# A nanobody on the helical surface of a Burkholderia carrier domain

The binder covers a mixed surface: small and greasy residues at one end of a helix, acidic and basic side chains beside them, and an exposed tyrosine nearby. The surface belongs to a phosphopantetheine-binding protein from *Burkholderia pseudomallei*, possibly one domain of it. Such proteins carry chemical intermediates on a flexible phosphopantetheine arm.

Everything below, structures and outcomes alike, is calculated by modelling the complexes and judging their interfaces, not measured; whether any design really binds is unknown. Numbering runs sequentially along each chain, not by an antibody scheme.

Target sequence: WRGGARARTLRRIEGGAQPRGQAARTALQRELADLWERLLQVGQIGVTDDFFVLGGQSLKAIEMVAEVGRRYGVKIQLRQFYENPTIRYLETLLTERA

Starting nanobody, the first template: QVQLVESGGGLVQAGGSLRLSCAASERSSNLNLMGWFRQAPGKEREFVAAILRESGSTDYADSVKGRFTISRDNNKNTISLQMNSLKPEDTAVYYCAAARIPFYLDDEEDYDHWGQGTQVTVSS

Predicted structure:
């Protein structure tokens, strides 16, 4: 009965750009996916989807990193994000701060 | 250091209501997940309800769905638990808990900060 993500929140989006990554499992992953969906105007973002393949650009990446820093109290270097621009990697950067 | 302070516990007759509150000592501590757990005498601590700061999404233990409502004031880093239709089985110490990084809402091991608890006693 332990689960952060419900089946409905793990559904893929229909139409348009079709992200193919893994569905969010934790509340953090869901919150990051929601943020990306708003910034990029793309639905059903998976945690292994590439931010720039989804239509991201440098200004949106700066905006995303700033918002993540505000929410979770962790400064994410933009260069780190560019190395692996996925929600899953972003999650590891957030949790390594402990 | 974040401290959580519960209030609102007490003695109430079955069928009655109580409202618990929990306030964090620091307003800017990034408490993205806050919730309630409870522990009855001789039992393990169990999940009651939780709420996320960003979305306002909630989760409830099956035993309290429809009777308890969690709410949150993000400006004050406070949460409340409105407990209606109380039963003797709801008698427990209720703990406020919070986490900076929200993983699973119902897993006590994911919570970083805990209050000292407030006693709720429901008489038949």
């Amino acid at each position: 009965w332990r689960g952060g993500a419900r089946a409905r929140t793990l559904r893929r989006i229909e139409g348009g750009a079709q992200p193919r990554g893994q569905a969010a499992r934790t509340a953090l992953q869901r919150e990051l996916a929601d943020l990306w969906e708003r910034l990029l105007q793309v639905g059903q973002i998976g945690v292994t989807d590439d931010f720039f393949v989804l239509g991201g650009q440098s200004l949106k990446a700066i905006e995303m990193v700033a918002e993540v820093g505000r929410r979770y109290g962790v400064k994410i270097q933009l260069r780190q994000f560019y190395e692996n621009p996925t929600i899953r990697y972003l999650e590891t950067l957030l949790t390594e701060r402990a | 250091q974040v401290q959580l302070v519960e209030s609102g516990g007490g003695l109430v007759q079955a069928g009655g209501s109580l409202r618990l509150s929990c306030a964090a000592s620091e307003r800017s501590s990034n408490l993205n997940l806050m919730g309630w757990f409870r522990q009855a005498p001789g039992k393990e601590r169990e999940f009651v309800a939780a709420i996320l700061r960003e979305s306002g999404s909630t989760d409830y233990a099956d035993s309290v769905k429809g009777r308890f409502t969690i709410s949150r004031d993000n400006n004050k880093n406070t949460i409340s638990l409105q407990m209606n239709s109380l039963k003797p089985e709801d008698t427990a110490v209720y703990y406020c808990a919070a986490a900076r990084i929200p993983f699973y809402l119902d897993d006590e091991e994911d919570y970083d900060h805990w209050g000292q608890g407030t006693q709720v006693t429901v008489s038949s």

In the starting model, the nanobody's first loop places Asn30 and Asn32 over the target's Arg70, Arg71 and Tyr72. Its second loop sets Leu52 on the target's Ala27, and Arg53 and Glu54 near Arg71. Its third loop, from Arg100 to Tyr104, runs along Tyr72, Leu28, Ala27, Thr26 and Thr95 of the target. Each design below is compared with the template, the best version so far.

## The third loop over Leu28 and Tyr72

The first design combines I101L and D107I. It scores far below the template in silico, and the template stays. Ile101 packs against the target's Leu28 and Tyr72, while Asp107 has no steady contact. The new pair yields no reliable binding arrangement. Leucine is as greasy as isoleucine but differently branched, so shape may matter here, though the loss of charge at 107 is an equally open explanation.

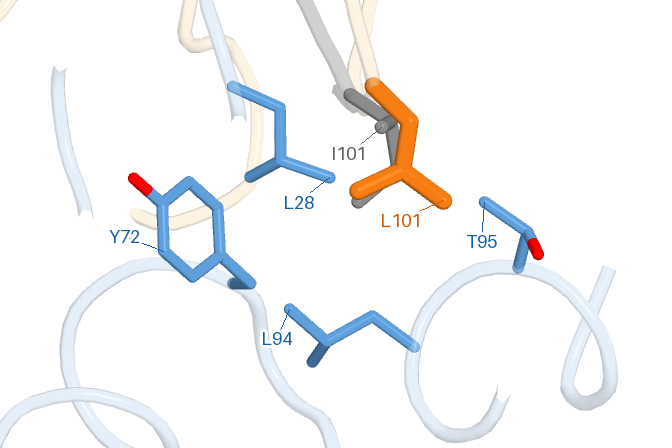
Close-up of I101L, old side chain gray and new one orange, with target residues Leu28, Tyr72, Leu94 and Thr95 in blue. Throughout, dashed lines are the polar contacts of just the one model drawn; only those that persist from model to model count as bonds in the text.

P102L is paired with D107Q, and the modelled interface deteriorates badly; the template is kept. Pro102 sits on the target's Ala27, Leu28 and Tyr72, and its backbone hydrogen-bonds with that of Leu28. None of this can be traced in the new model, which has no trustworthy pose. Leucine is also hydrophobic, so greasiness alone does not seem to be enough at 102, if that change is responsible.

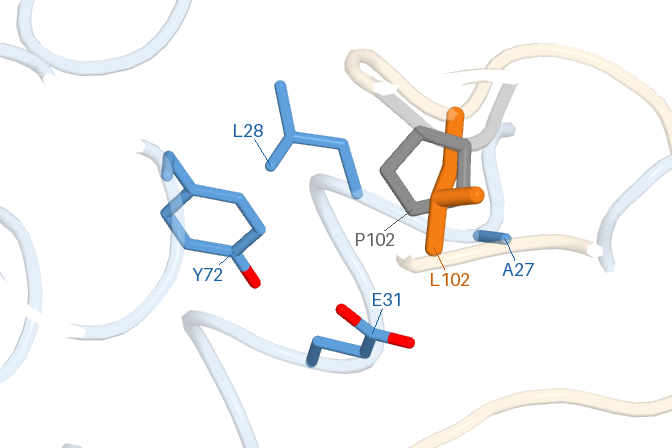
Close-up of P102L with target residues Ala27, Leu28, Glu31 and Tyr72.

## The second loop and its neighbours

The next design carries E54Y and R100Y. It is predicted to destabilize the complex strongly, so the template is unchanged. Glu54 forms a salt bridge with the target's Arg71 and also packs on Glu31; Arg100 hydrogen-bonds through its side chain to the backbone of Tyr72. Two charged side chains become tyrosines at once, and the prediction no longer settles on a position. Either loss could contribute.

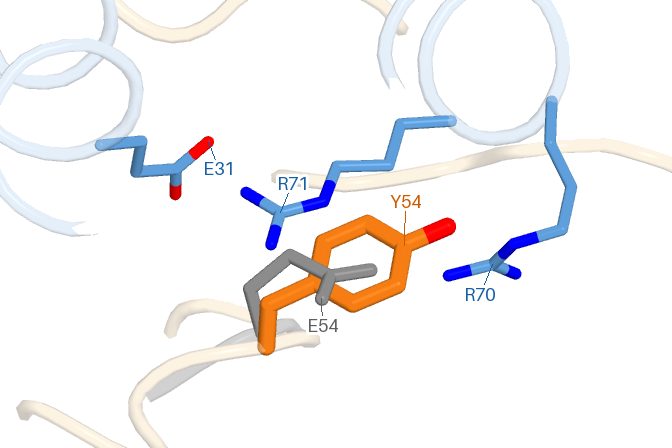
Close-up of E54Y with target residues Glu31, Arg70 and Arg71.

L52P comes together with Y104F. This design falls far behind in the prediction and is not carried forward. Leu52 rests on the target's Ala27 and Tyr104 on Thr26. Phenylalanine keeps the ring and loses only the hydroxyl, whereas proline restricts the backbone; the proline may be the more disruptive change, but no confident placement remains to show it.

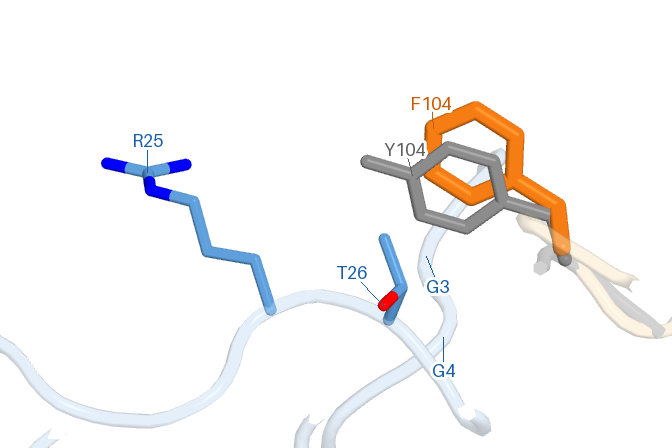
Close-up of Y104F with target residues Gly3, Gly4, Arg25 and Thr26.

R53K and D107F make up the following design, which greatly underperforms the template in silico; the template stands. The side chain of Arg53 hydrogen-bonds to the backbone of the target's Arg71. Lysine retains the positive charge but has fewer hydrogen-bonding groups, and a bulky aromatic replaces the acid at 107. The model finds no dependable pose, and the contacts do not say which change matters.

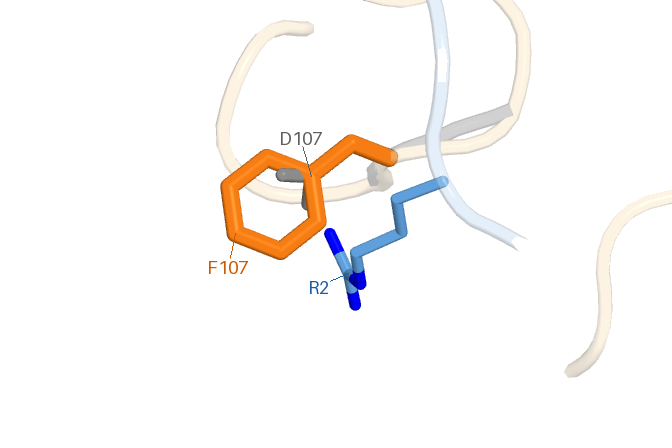
Close-up of D107F with target residue Arg2.

Position 53 changes again in R53E, now alongside P102Y. The result is far below the template, which remains in place. One change reverses a charge near the target's Arg71; the other puts a large aromatic where compact Pro102 lies against Ala27, Leu28 and Tyr72. The binding position is lost from the prediction, perhaps partly because the tyrosine is too big for that spot.

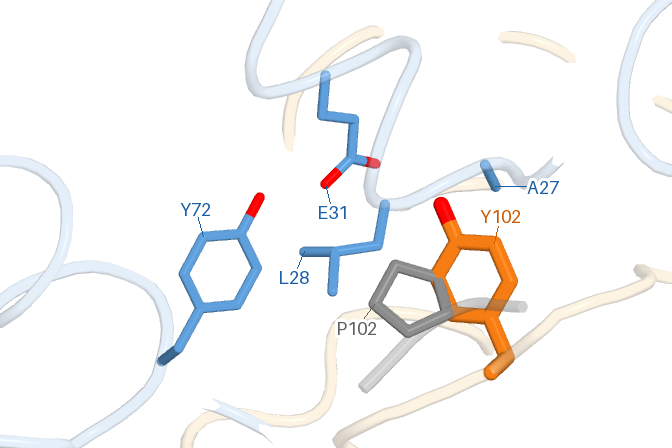
Close-up of P102Y with target residues Ala27, Leu28, Glu31 and Tyr72.

## From Asn32 to the tip of the third loop

N32I and I101V are made together, and the modelled interface is much worse, leaving the template as it was. Asn32 uses its side chain to hydrogen-bond to the backbone of the target's Arg71 and also packs on Tyr72. Isoleucine cannot make that hydrogen bond, a likely part of the problem. Valine at 101 is merely a smaller greasy side chain. No credible pose emerges.

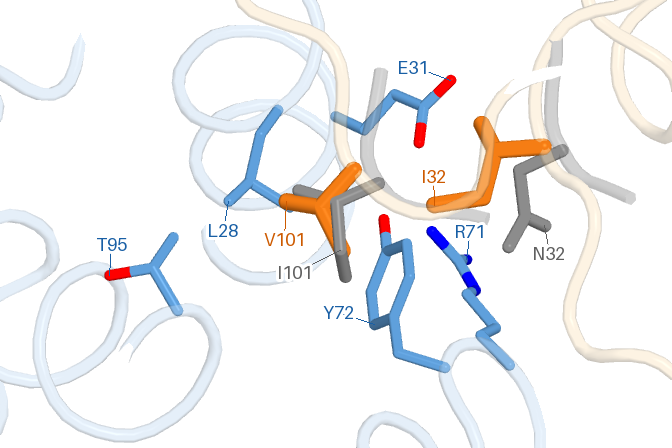
Close-up of N32I and I101V with target residues Leu28, Glu31, Arg71, Tyr72 and Thr95.

The next design joins E54W with F103L. It comes out ahead in the prediction and becomes the new template. Trp54 gives up the salt bridge and the contact with Glu31 but still packs on the target's Arg71, where a broad aromatic face can plausibly suit an arginine. Leu103 keeps every contact of Phe103: packing on Thr26 and Thr95, and a backbone hydrogen bond with Ala27. The pose shifts, and binder Arg53 loses its hydrogen bond to Arg71, so that bond is evidently not indispensable to a good score. The gain belongs to the pair.

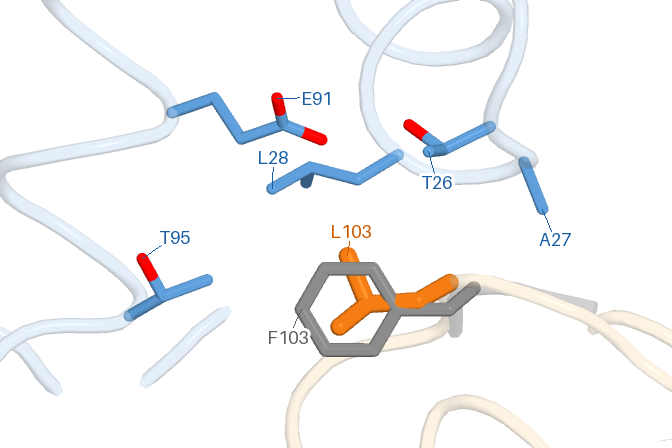
Close-up of F103L with target residues Thr26, Ala27, Leu28, Glu91 and Thr95.

L52Y with Y104D is tested on this new template. It scores far below it, and the template holds. Leu52 had packed on the target's Ala27 and Tyr104 on Thr26. The changes bring a larger, more polar ring to 52 and a negative charge to 104, and no stable arrangement is predicted. Replacing an aromatic with a charged group probably costs packing at Thr26.

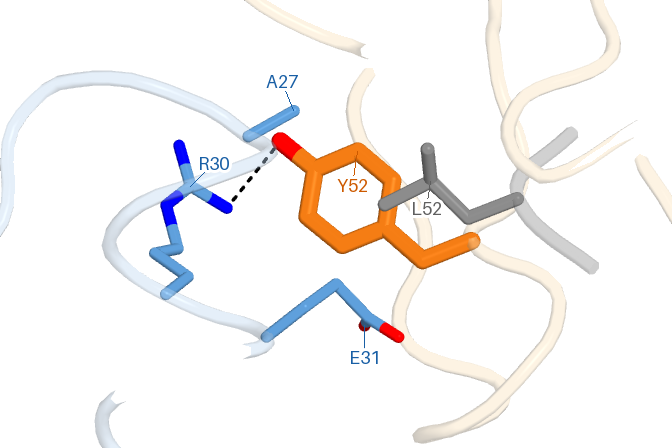
Close-up of L52Y with target residues Ala27, Arg30 and Glu31.

Y104G and L105Q follow as a pair, and the complex is predicted to be strongly destabilized; the template is retained. Here a pose can be read. Gly104 has no side chain to place on the target's Thr26, while Gln105 grazes Ala27 just as Leu105 did. Binder Leu103 also loses its packing on Thr26 and its backbone bond with Ala27, and Asn30 comes off Tyr72. New contacts from Leu52 and Ser55 to Glu31 do not make up for this. The missing ring at 104 is a reasonable suspect.

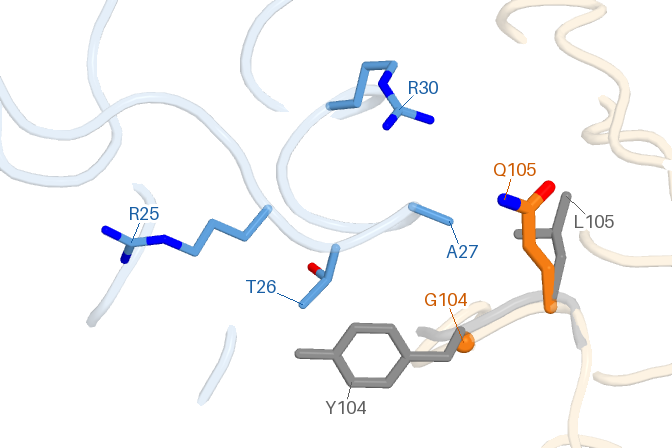
Close-up of Y104G and L105Q with target residues Arg25, Thr26, Ala27 and Arg30.

## The first loop and its partners

N32L and L52W enter together. The design trails the template by a wide margin in silico and is dropped. Leucine cannot replace the side-chain hydrogen bond from Asn32 to the backbone of the target's Arg71, and tryptophan is much larger than the leucine that sat on Ala27. Both are plausible causes, but the model offers no firm pose to separate them.

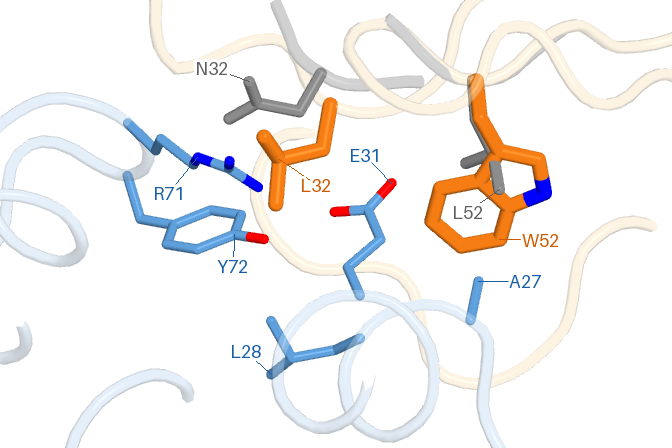
Close-up of L52W and N32L with target residues Ala27, Leu28, Glu31, Arg71 and Tyr72.

N30D is combined with P102F, and the modelled interface again deteriorates severely, so the template does not change. In the template, Asn30 hydrogen-bonds to the backbone of the target's Arg70 and Arg71 and packs on Tyr72, while Pro102 packs on Leu28 and Tyr72. Aspartate adds a charge and phenylalanine adds bulk. The interface can no longer be placed with confidence, and bulk at 102 may be part of the reason.

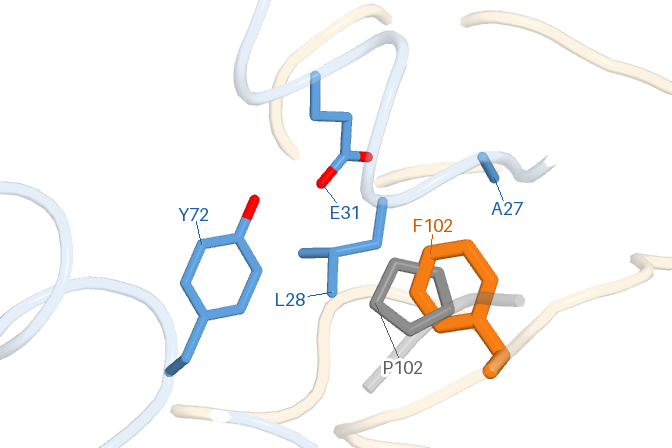
Close-up of P102F with target residues Ala27, Leu28, Glu31 and Tyr72.

The same two positions become N30S and P102T. This version, too, is far behind in the prediction, and the template persists. Serine is shorter than asparagine, and threonine is more polar than proline. Weaker greasy packing against the target's Leu28 and Tyr72 could explain some of the loss, but the predicted pose is too uncertain to test that.

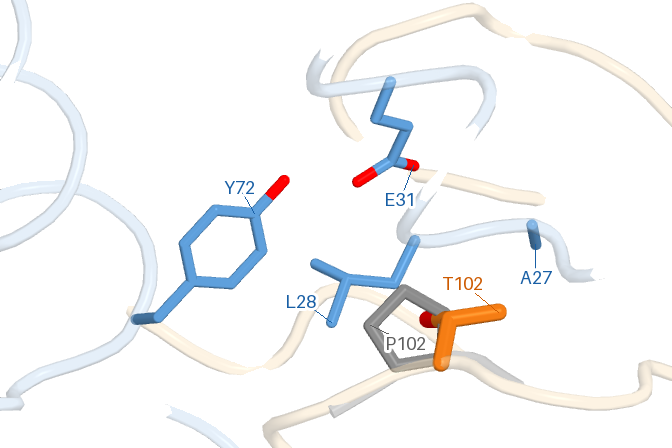
Close-up of P102T with target residues Ala27, Leu28, Glu31 and Tyr72.

N32D and L103I produce a design that scores far below the template, which is kept. Asp32 still packs on the target's Tyr72 but loses the bond to the backbone of Arg71 and lies near Glu31, a like charge that should repel it. Ile103 keeps Thr26 and the backbone bond with Ala27 but leaves Thr95. The pose shifts: Asn30 loses its hydrogen bonds and Pro102 its packing on Tyr72, while Ser55 gains contacts with Glu31.

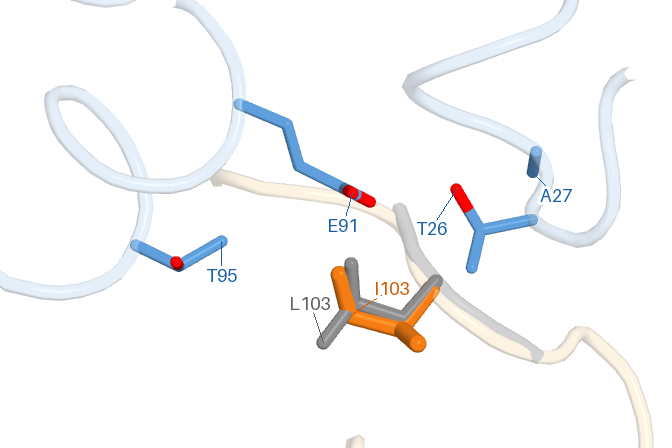
Close-up of L103I with target residues Thr26, Ala27, Glu91 and Thr95.

N30S returns, this time with L103T. The design greatly underperforms in silico, and the template is unaltered. Ser30 makes no steady contact, so the hydrogen bonds to Arg70 and Arg71 and the packing on Tyr72 disappear. Thr103 holds Thr26 and the backbone bond with Ala27 but not Thr95, as expected of a smaller, less greasy side chain. The two losses cannot be weighed separately.

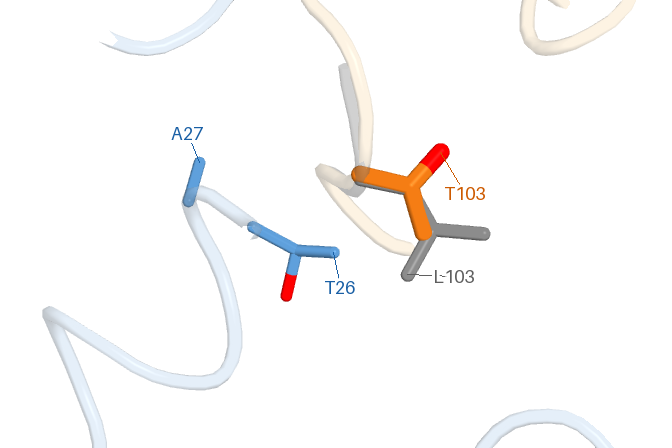
Close-up of L103T with target residues Thr26 and Ala27.

S29F is made with L33A. This design outperforms the template in silico and replaces it. Neither original residue has a steady contact; Phe29 only skims the target's Arg71, and Ala33 touches nothing. The pose shifts, however. Leu52 and Trp54 now pack on Glu31, and the backbone of Trp54 hydrogen-bonds to it, while Asn30 and Pro102 lose packing on Tyr72, and Pro102 on Leu28 as well. The new contacts at Glu31 may help, but they do not fully account for the gain.

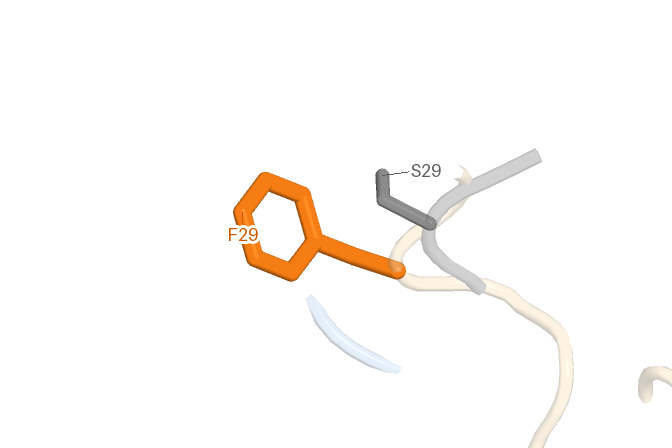
Close-up of S29F, with no target residue close enough to be drawn.

N30S and L52R are then tried on this template. The pair is predicted to be far worse and is not adopted. Asn30 now only grazes the target, but Leu52 packs on Ala27 and Glu31. Arginine could in principle attract Glu31, yet no convincing pose appears; a charged side chain is probably a poor substitute for leucine beside Ala27.

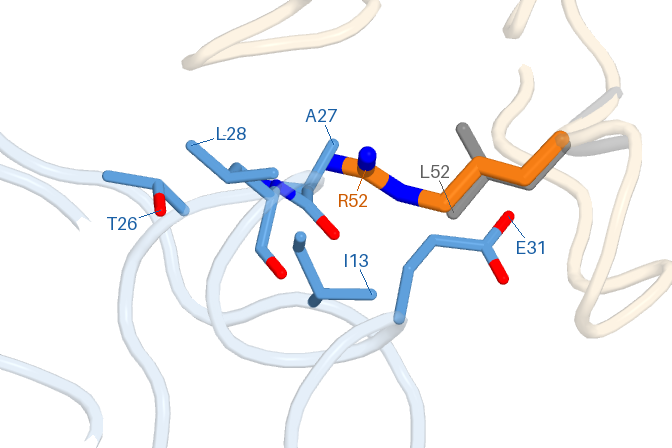
Close-up of L52R with target residues Ile13, Thr26, Ala27, Leu28 and Glu31.

## The best predicted complex

The best design overall is the template created by S29F and L33A, which also carries E54W and F103L. It is predicted to be far better than the starting nanobody, with a confidently modelled interface.

Best design: QVQLVESGGGLVQAGGSLRLSCAASERSFNLNAMGWFRQAPGKEREFVAAILRWSGSTDYADSVKGRFTISRDNNKNTISLQMNSLKPEDTAVYYCAAARIPLYLDDEEDYDHWGQGTQVTVSS

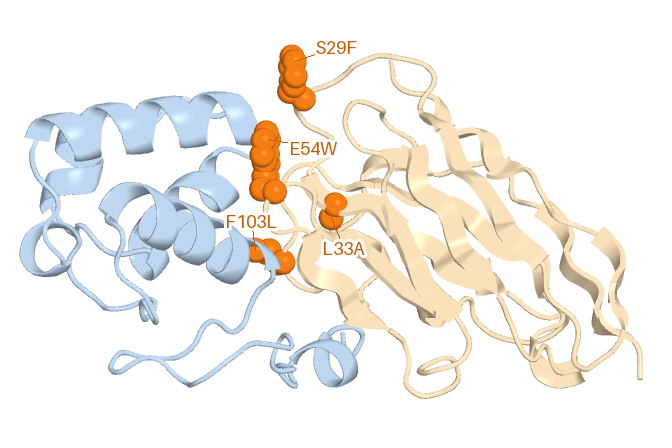
The whole complex, target pale blue and binder pale orange, with the side chains that differ from the start as orange spheres.

## What this target wants from a binder

The predictions favor a greasy third loop along the target's Thr26, Ala27, Leu28, Tyr72 and Thr95. Ile101, Pro102 and Tyr104 are best left alone: every replacement tried there fares far worse, even similar ones, though always with a second change. At 103, leucine looks best; isoleucine and threonine accompany large losses.

In the second loop, position 52 calls for a medium-sized greasy side chain on Ala27. Proline, tyrosine, tryptophan and arginine all appear in failing pairs. Tryptophan at 54 belongs to a winning pair and packs on Arg71 and Glu31, so a salt bridge there is not required. The backbones of Arg53, Trp54 and Ser55 all hydrogen-bond to Glu31 in the best model.

In the first loop, Asn32 supplies a neutral polar side chain that reaches the backbone of Arg71 and rests on Tyr72; greasy or acidic substitutes are best avoided. Asn30 is less clear: its changes all accompany losses, yet it barely touches the target in the best model. Arg100, bonded to the backbone of Tyr72, is also worth keeping, though it was changed only once, with E54Y. Asp107 deserves caution as well, since every pair that alters it does badly without a contact to explain why.